A minibinder against a Micrococcaceae RNA polymerase sigma factor

The surface covered by this 92-residue binder was a largely helical face of the sigma factor, where leucine, isoleucine and valine side chains lay among arginines and lysines. All structures and binding outcomes described here were computational predictions, not experimental measurements.

Target sequence: MVRMLPDDALTRAQQGDPAGFEWIYSQLSPLVLGYFSGRGAEDPEGLTQEVFLTVFTKVTSLQGGPGALRTFVFSVAHARWVDEVRRKARGPVLTGYEPETDSRTSASAESVALDRFGEGNVEELLAALKDEHREVLLLRIVAGLTLEQVGDVMDRSTGSIKQLQRRGLLRLKELVELNQKEAS

Starting binder: MASIDFSGMTRNERIIAVIRLVLGLLPPDPDEDEDEEEYEDLIDFILFVARYLLRVALGLPPDEKLEEAREAYEKYEDYAEELDRLLREAVA

Folding the sequences together gives this model.
């Protein structure tokens, strides 16, 4: 009773059983959160919640079992990220930076500690990848999708995904080698 | 496999260790005479190992394909000593 298989959870969710959806959320939400964090989202938790609201609404029409579910979830995540990028590109007009209250001092101390322990190095490596290279690597490694499933999410052929993956890995290798040279 | 030990590492150090492992395992590009399918199978294995190790390093729930990973990893047993060496270098 405690353990639920992926096929059983999907079937229950499709029948309106909340336990099915709760199991799906528990298994996939950490991966979606990791995806948005790897994309550099300002509010990865909020975007993750938006993804699962959409998934909950549409799970009854899904075909293809647990592999199709994972692909569908990350198609929704991809679309939400595209929308987030468009929202952020809307206004170049900033009111200008103003020194603000010290409310971020506590949060700043935690942010500085994370940066000092190399959080910025991981974030810098990911940010230095071209957008499509970073997307392929996140979907392959964090989401665990096959080349074909990544192609479905990104609307690209399997051959195109292979090339994006290869270029992304080569670029990552170059960046890591540069960091090692500068640290010596 | 038990030689991989993330204890004592920060979250970022664990992620960097996995990245360095993946990069150190990458085969050279196949030349015209080599089987591209065999190259892609090795890349798929390396990325699957990377995904497995990343989940272990971050304490994420197990993948439903864990048993397949163990079998595939044993197929590439010759990588075991190299994986251990690369992980130790990533920690240093």
């Amino acid at each position: 009773m405690v353990r639920m298989l992926p096929d059983d959870a999907l079937t229950r969710a499709q029948q309106g059983d909340p336990a099915g959806f709760e199991w799906i959320y528990s298994q996939l939400s950490p991966l979606v959160l990791g995806y948005f964090s790897g994309r550099g989202a300002e509010d990865p938790e909020g975007l993750t919640q938006e993804v699962f609201l959409t998934v909950f609404t549409k799970v009854t029409s899904l075909q293809g079992g647990p592999g199709a579910l994972r692909t569908f979830v990350f198609s929704v995540a991809h679309a939400r990220w595209v929308d987030e990028v468009r929202r952020k590109a809307r206004g170049p007009v900033l009111t200008g930076y103003e020194p603000e209250t010290d409310s971020r001092t506590s949060a700043s101390a935690e942010s500085v500690a994370l940066d000092r322990f190399g959080e910025g190095n991981v974030e810098e490596l990911l940010a230095a990848l071209k957008d499509e290279h970073r997307e392929v690597l996140l979907l392959r490694i964090v989401a665990g999708l096959t080349l074909e499933q990544v192609g479905d999410v990104m609307d690209r052929s399997t051959g195109s995904i292979k090339q994006l993956q290869r270029r992304g890995l080569l670029r990552l290798k170059e960046l890591v080698e540069l960091n090692q040279k500068e640290a010596s | 496999m038990a030689s991989i030990d993330f204890s004592g590492m920060t979250r970022n150090e664990r992620i960097i260790a996995v990245i360095r492992l993946v990069l150190g395992l990458l085969p050279p590009d196949p030349d015209e005479d080599e089987d591209e399918e065999e190259y892609e199978d090795l890349i798929d294995f390396i990325l699957f190992v990377a995904r497995y190790l990343l989940r272990v390093a971050l304490g994420l729930p197990p993948d439903e394909k864990l048993e397949e990973a163990r079998e595939a990893y044993e197929k590439y047993e010759d990588y075991a000593e190299e994986l251990d060496r690369l992980l130790r270098e990533a920690v240093a």

Initially, the binder's first helix rested on target Val122 and the patch around Leu172, while its second helix crossed target Arg140 and Ile141. Each step mutated the parent sequence, meaning the best design up to that point.

The Arg11→Tyr + Leu23→Lys variant seemed, in the model, to bind far less strongly than its parent. Binder Arg11 had made no lasting contact, whereas Leu23 had nestled against target Leu172, Lys173 and Val176. A positive charge would plausibly suit that patch poorly, but the variant could not be placed reliably enough to tell.

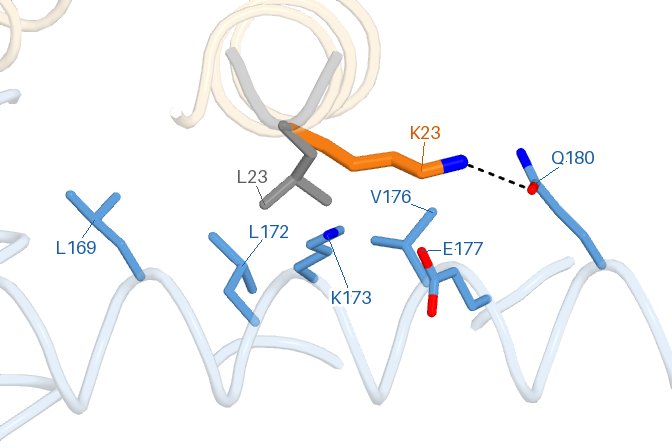
Leu23→Lys near target Leu172, Lys173 and Val176, with the old side chain gray, the new one orange and target residues blue. Each close-up shows one of several predicted models, with close polar atoms joined by dashes; only those that persist from model to model count as bonds in the text.

The Leu23→Ile + Glu64→Gln mutant was expected to bind much as the parent did. Isoleucine, equally nonpolar, kept leucine's packing partners, and the loop residue at binder position 64 lost only a glancing contact with target Arg70. The parent was retained.

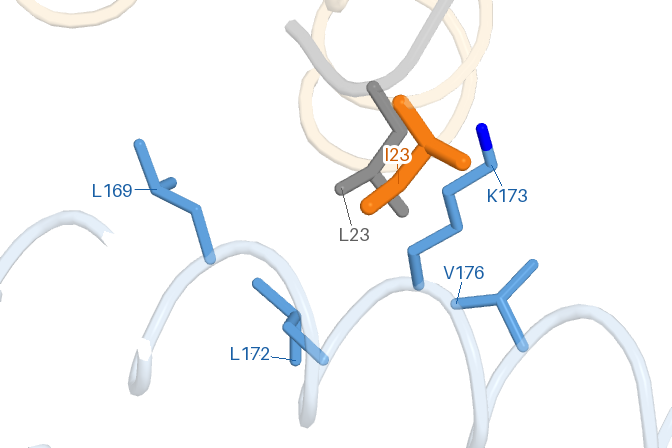
Leu23→Ile beside target Leu172, Lys173 and Val176.

With Asn12→Ser + Val22→Ala, predicted affinity was lowered. In the first helix, Asn12 had leaned on target Val122, but the shorter serine merely grazed Gly118 and Glu119. Binder position 22 had no steady partner either way. The binder shifted, and its Ile15 also left Val122.

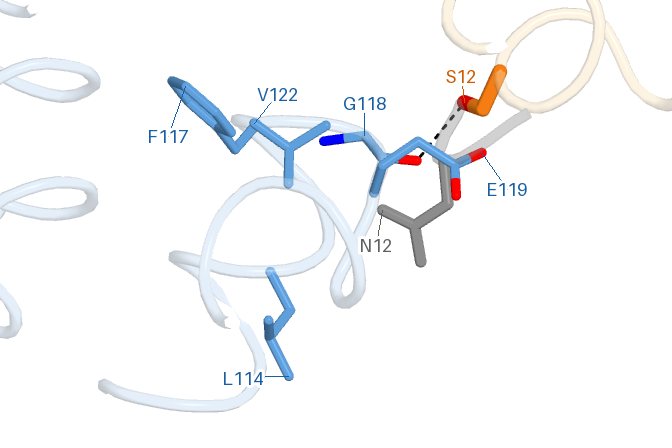
Asn12→Ser near target Gly118, Glu119 and Val122.

Leu26→Ile + Arg51→Ala was evaluated next, and the prediction was unfavorable. Binder loop residue 26 stayed on target Leu169 and gained a backbone hydrogen bond to Lys173. In the second helix, Arg51 had lain along target Ile141 and Gly144, whereas alanine reached only Ile141. The binder moved, drawing its Asn12 and Ile15 off target Val122. Removing the repulsion between Arg51 and nearby target Arg70 apparently did not compensate.

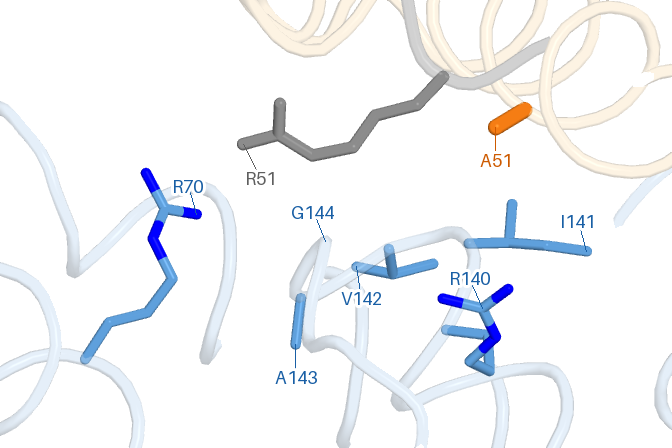
Arg51→Ala near target Arg70, Ile141 and Gly144.

The computed effect of Thr10→Ile + Asp44→Arg was adverse. Binder position 10 stayed clear of the target. Asp44, in the second helix, had formed a salt bridge with target Arg140, which an arginine of like charge could not replace. Again the binder shifted and its hold on target Val122 loosened.

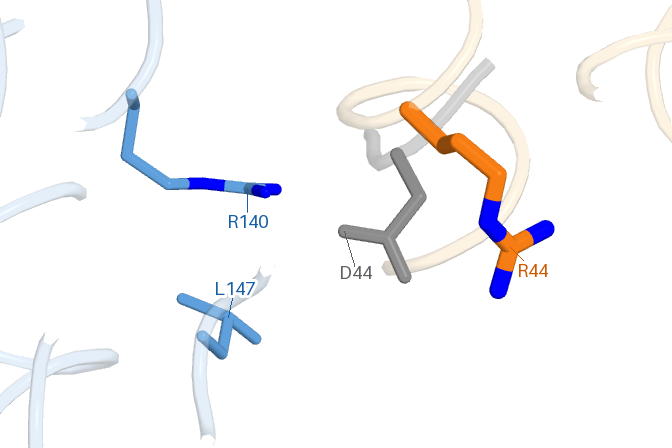
Asp44→Arg near target Arg140 and Leu147.

For Ser7→Thr + Arg55→Phe, predicted binding improved. Binder loop position 7 made no steady contact with the target as either serine or threonine. In the second helix, Arg55 had only brushed target Leu31, but phenylalanine packed against it, a natural pairing of nonpolar groups and the likelier source of the gain. Binder Arg51 also acquired hydrogen bonds to the backbone of target Ile141 and Val142, and binder Lys65 settled against target Arg70. This variant became the parent sequence.

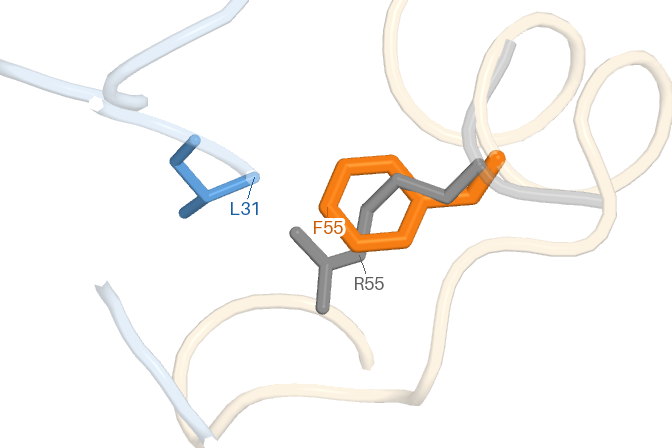
Arg55→Phe beside target Leu31.

The Ile19→Leu + Phe48→Asp variant appeared to bind more strongly still in the model. Binder residue 19, in the first helix, exchanged light contact with target Leu125 and Val176 for light contact with Leu172 and Val176. Residue 48, in the second, had no steady partner before or after. The contacts did not explain the gain, but both mutations were carried forward.

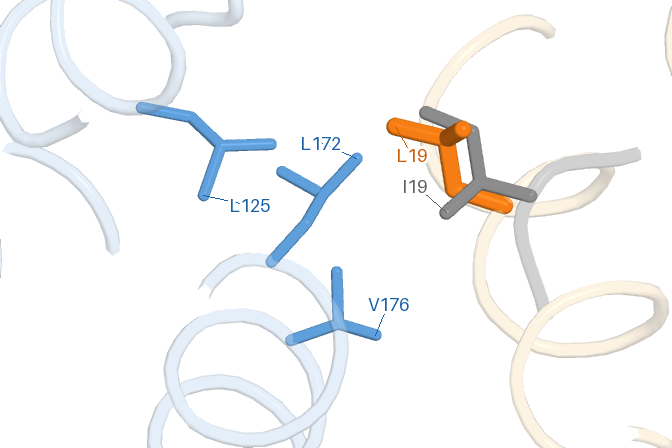
Ile19→Leu near target Leu125, Leu172 and Val176.

The Pro30→Ser + Lys65→Gln mutant was expected to bind less avidly than this new parent. Binder loop position 30 skimmed target Arg166 in both forms. Lys65, in the third helix, had rested on target Arg70 and Gly144, and glutamine lost both. As the binder shifted, its Asn12 and Ile15 left target Val122 and its Glu40 left target Lys162.

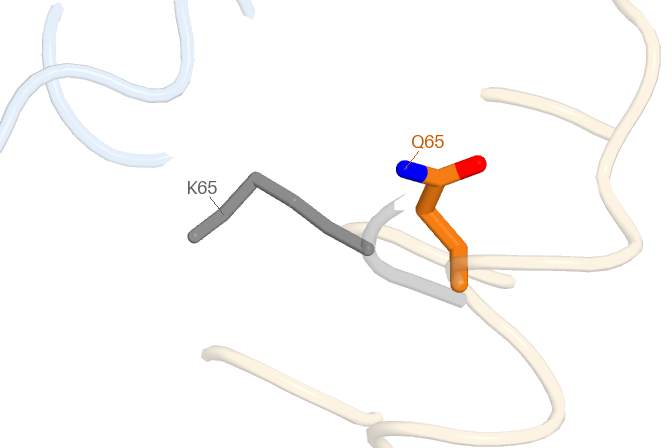
Lys65→Gln, with the old binder laid onto the new pose and no target residue close enough to draw.

With Gly24→Arg + Glu68→Arg, predicted affinity was neither raised nor lowered. These positions, in the binder's first and third helices, had no persistent target contacts before or after, which may explain their tolerance of added positive charge. The parent stayed unchanged.

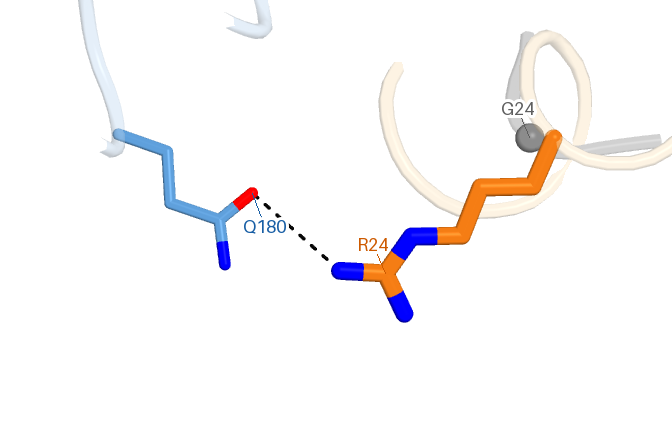
Gly24→Arg near target Gln180.

When Lys65→Met + Glu68→Arg was assessed, the computed verdict was unfavorable. Methionine lost the lysine's packing on target Arg70 and Gly144, while binder Arg68 again found no partner. Because Glu68→Arg had been tolerated in the preceding pair, suspicion fell on position 65, where a long nonpolar chain seemed insufficient.

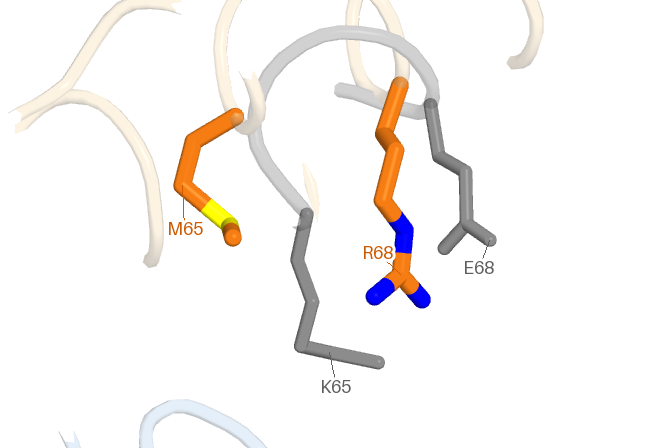
Lys65→Met + Glu68→Arg, with the old binder laid onto the new pose and no target residue within drawing range.

The modelled effect of Leu23→Ile + Asp44→Gly was detrimental. Binder Ile23 preserved the packing, as it had earlier, but glycine gave up the salt bridge to target Arg140 and may also have destabilized its helix. A new bridge from binder Asp29 to target Arg166 did not make up the difference.

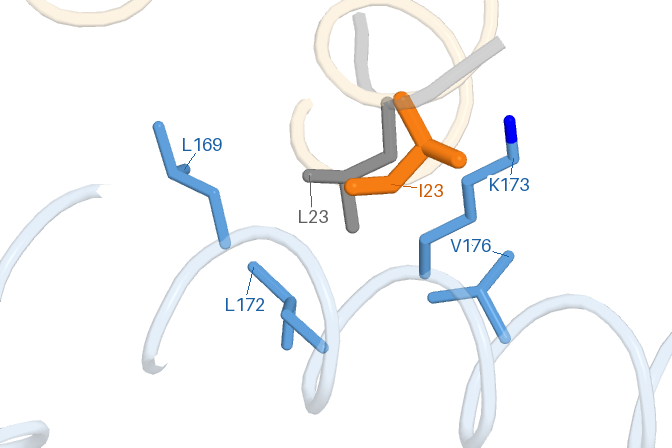
Leu23→Ile against target Leu172, Lys173 and Val176.

For Glu40→Gln + Arg51→Ile, predicted binding deteriorated sharply. In the binder's second helix, neutral Gln40 still lay on target Lys162 but lost glutamate's salt bridge to Arg166. Ile51 touched target Arg140, surrendering arginine's hydrogen bonds to the Ile141 and Val142 backbone and its packing on Ile141 and Gly144. The binder shifted, and its first helix lost contacts with target Val122, Val176 and Gln180. Either mutation could have contributed.

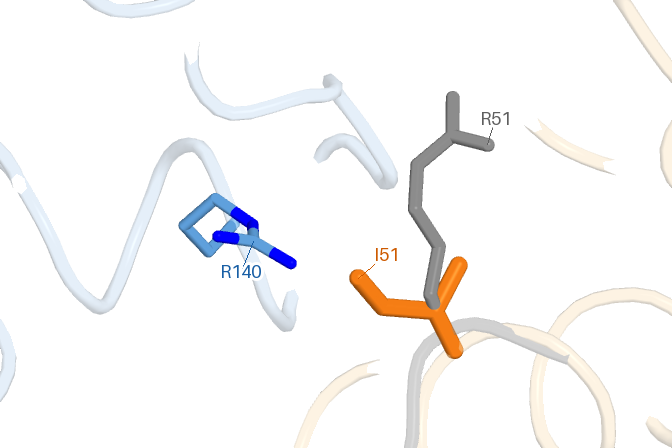
Arg51→Ile near target Arg140, with the old binder laid onto the new pose.

The Thr7→Ser + Lys65→Tyr variant seemed, by prediction, to bind less strongly than the parent. Binder position 7 remained out of contact, and tyrosine failed to keep the packing on target Arg70 and Gly144. The binder moved much as it had with Gln65. Polar, aliphatic and aromatic replacements had now all lost this contact, suggesting that lysine's combination of reach and charge mattered.

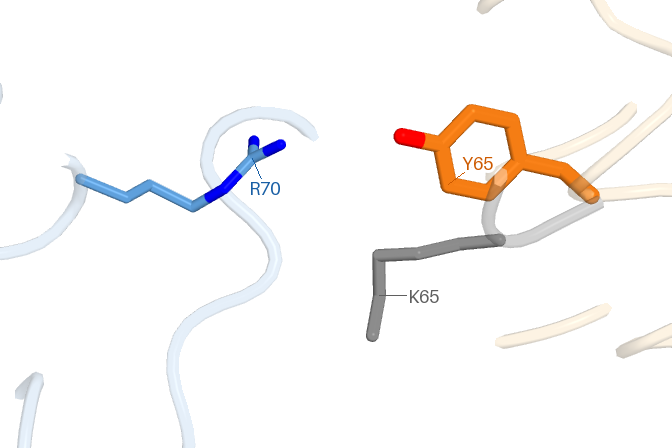
Lys65→Tyr near target Arg70, with the old binder laid onto the new pose.

The Leu23→Gln + Pro61→Tyr mutant was expected to bind far less avidly. Binder Leu23 had covered the patch around target Leu172, and loop residue Pro61 had sat against target Pro30. No trustworthy arrangement emerged for the mutant. Together with the lysine and isoleucine results, this suggested that position 23 needed a nonpolar side chain, although losing the proline could also have mattered.

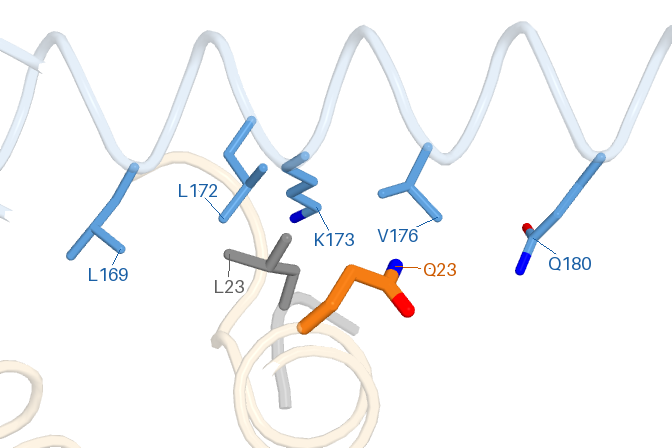
Leu23→Gln near target Leu172, Lys173 and Val176.

With Asp29→Asn + Phe55→Asn, computed affinity fell. Binder loop residue 29 grazed target Arg166 and Leu170 in both forms, but small, polar Asn55 lost the packing on target Leu31. Binder Arg51 also lost its hydrogen bond to target Val142, and binder Lys65 disengaged, hinting that phenylalanine supported these neighboring contacts.

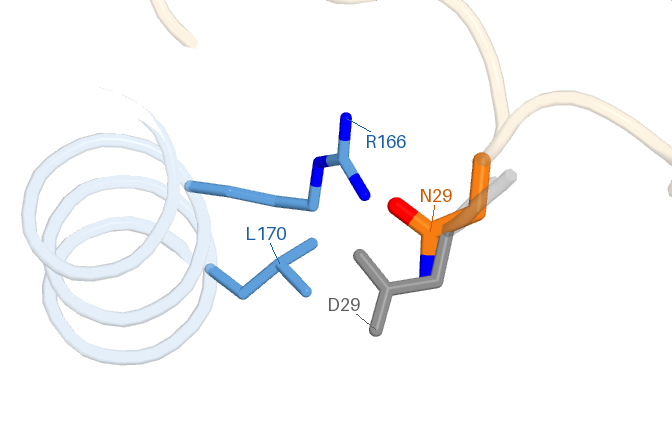
Asp29→Asn near target Arg166 and Leu170.

Arg51→Tyr + Pro62→Tyr was evaluated, and the prediction was strongly unfavorable. Binder Tyr51 hydrogen-bonded to target Arg70 and still touched Gly144, but lost arginine's backbone hydrogen bonds. Binder loop residue 62, formerly skimming target Gln27, now lay on target Arg3 and Pro6. Meanwhile binder Phe55 left target Leu31 and binder Lys65 left target Arg70, so the new contacts apparently came at the expense of better ones.

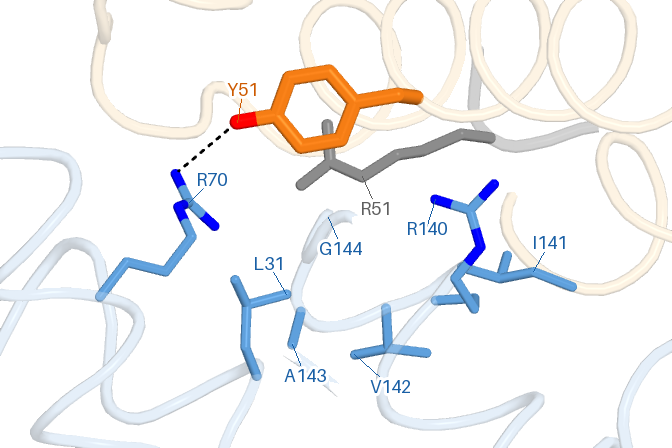
Arg51→Tyr near target Arg70, Ile141, Val142 and Gly144.

The best design overall carried Ser7→Thr + Ile19→Leu + Phe48→Asp + Arg55→Phe. It was predicted to bind far better than the starting binder, with a confidently modelled interface.

Final binder: MASIDFTGMTRNERIIAVLRLVLGLLPPDPDEDEDEEEYEDLIDFILDVARYLLFVALGLPPDEKLEEAREAYEKYEDYAEELDRLLREAVA

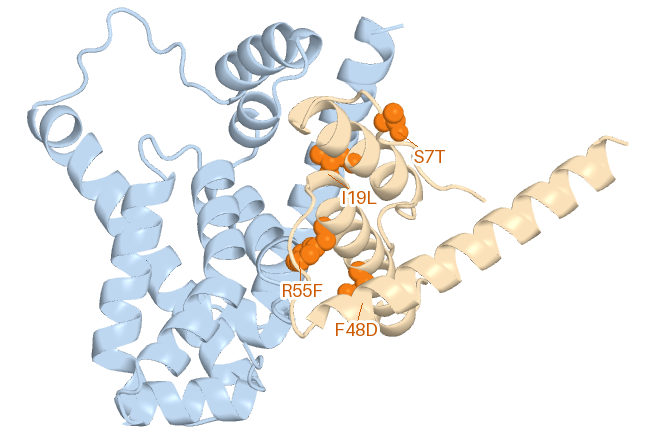
The whole final complex, with the target pale blue, the binder pale orange and side chains that differ from the start as orange spheres.

The predictions favored nonpolar cover for this target's nonpolar patches: leucine or isoleucine at binder position 23 against target Leu172 and Val176, and phenylalanine at 55 against target Leu31. Binder Leu26 and Leu47 added packing on target Leu169, while Asn12, Ile15 and Ile16 covered target Val122, a contact often weakened in poorer variants. The target's arginines were met by acids: binder Asp44 for Arg140, Glu40 for Arg166, and Asp63 and Glu64 for Arg70. Yet the model also favored keeping two basic binder residues, Arg51 for its hydrogen bonds to the target backbone and Lys65 for its packing on target Arg70 and Gly144. Since mutations came in pairs, these assignments remained inferences. The changes to avoid, by prediction, were polar residues at binder positions 23 and 55, removal of the acids at 40 and 44, and replacement of Arg51 or Lys65.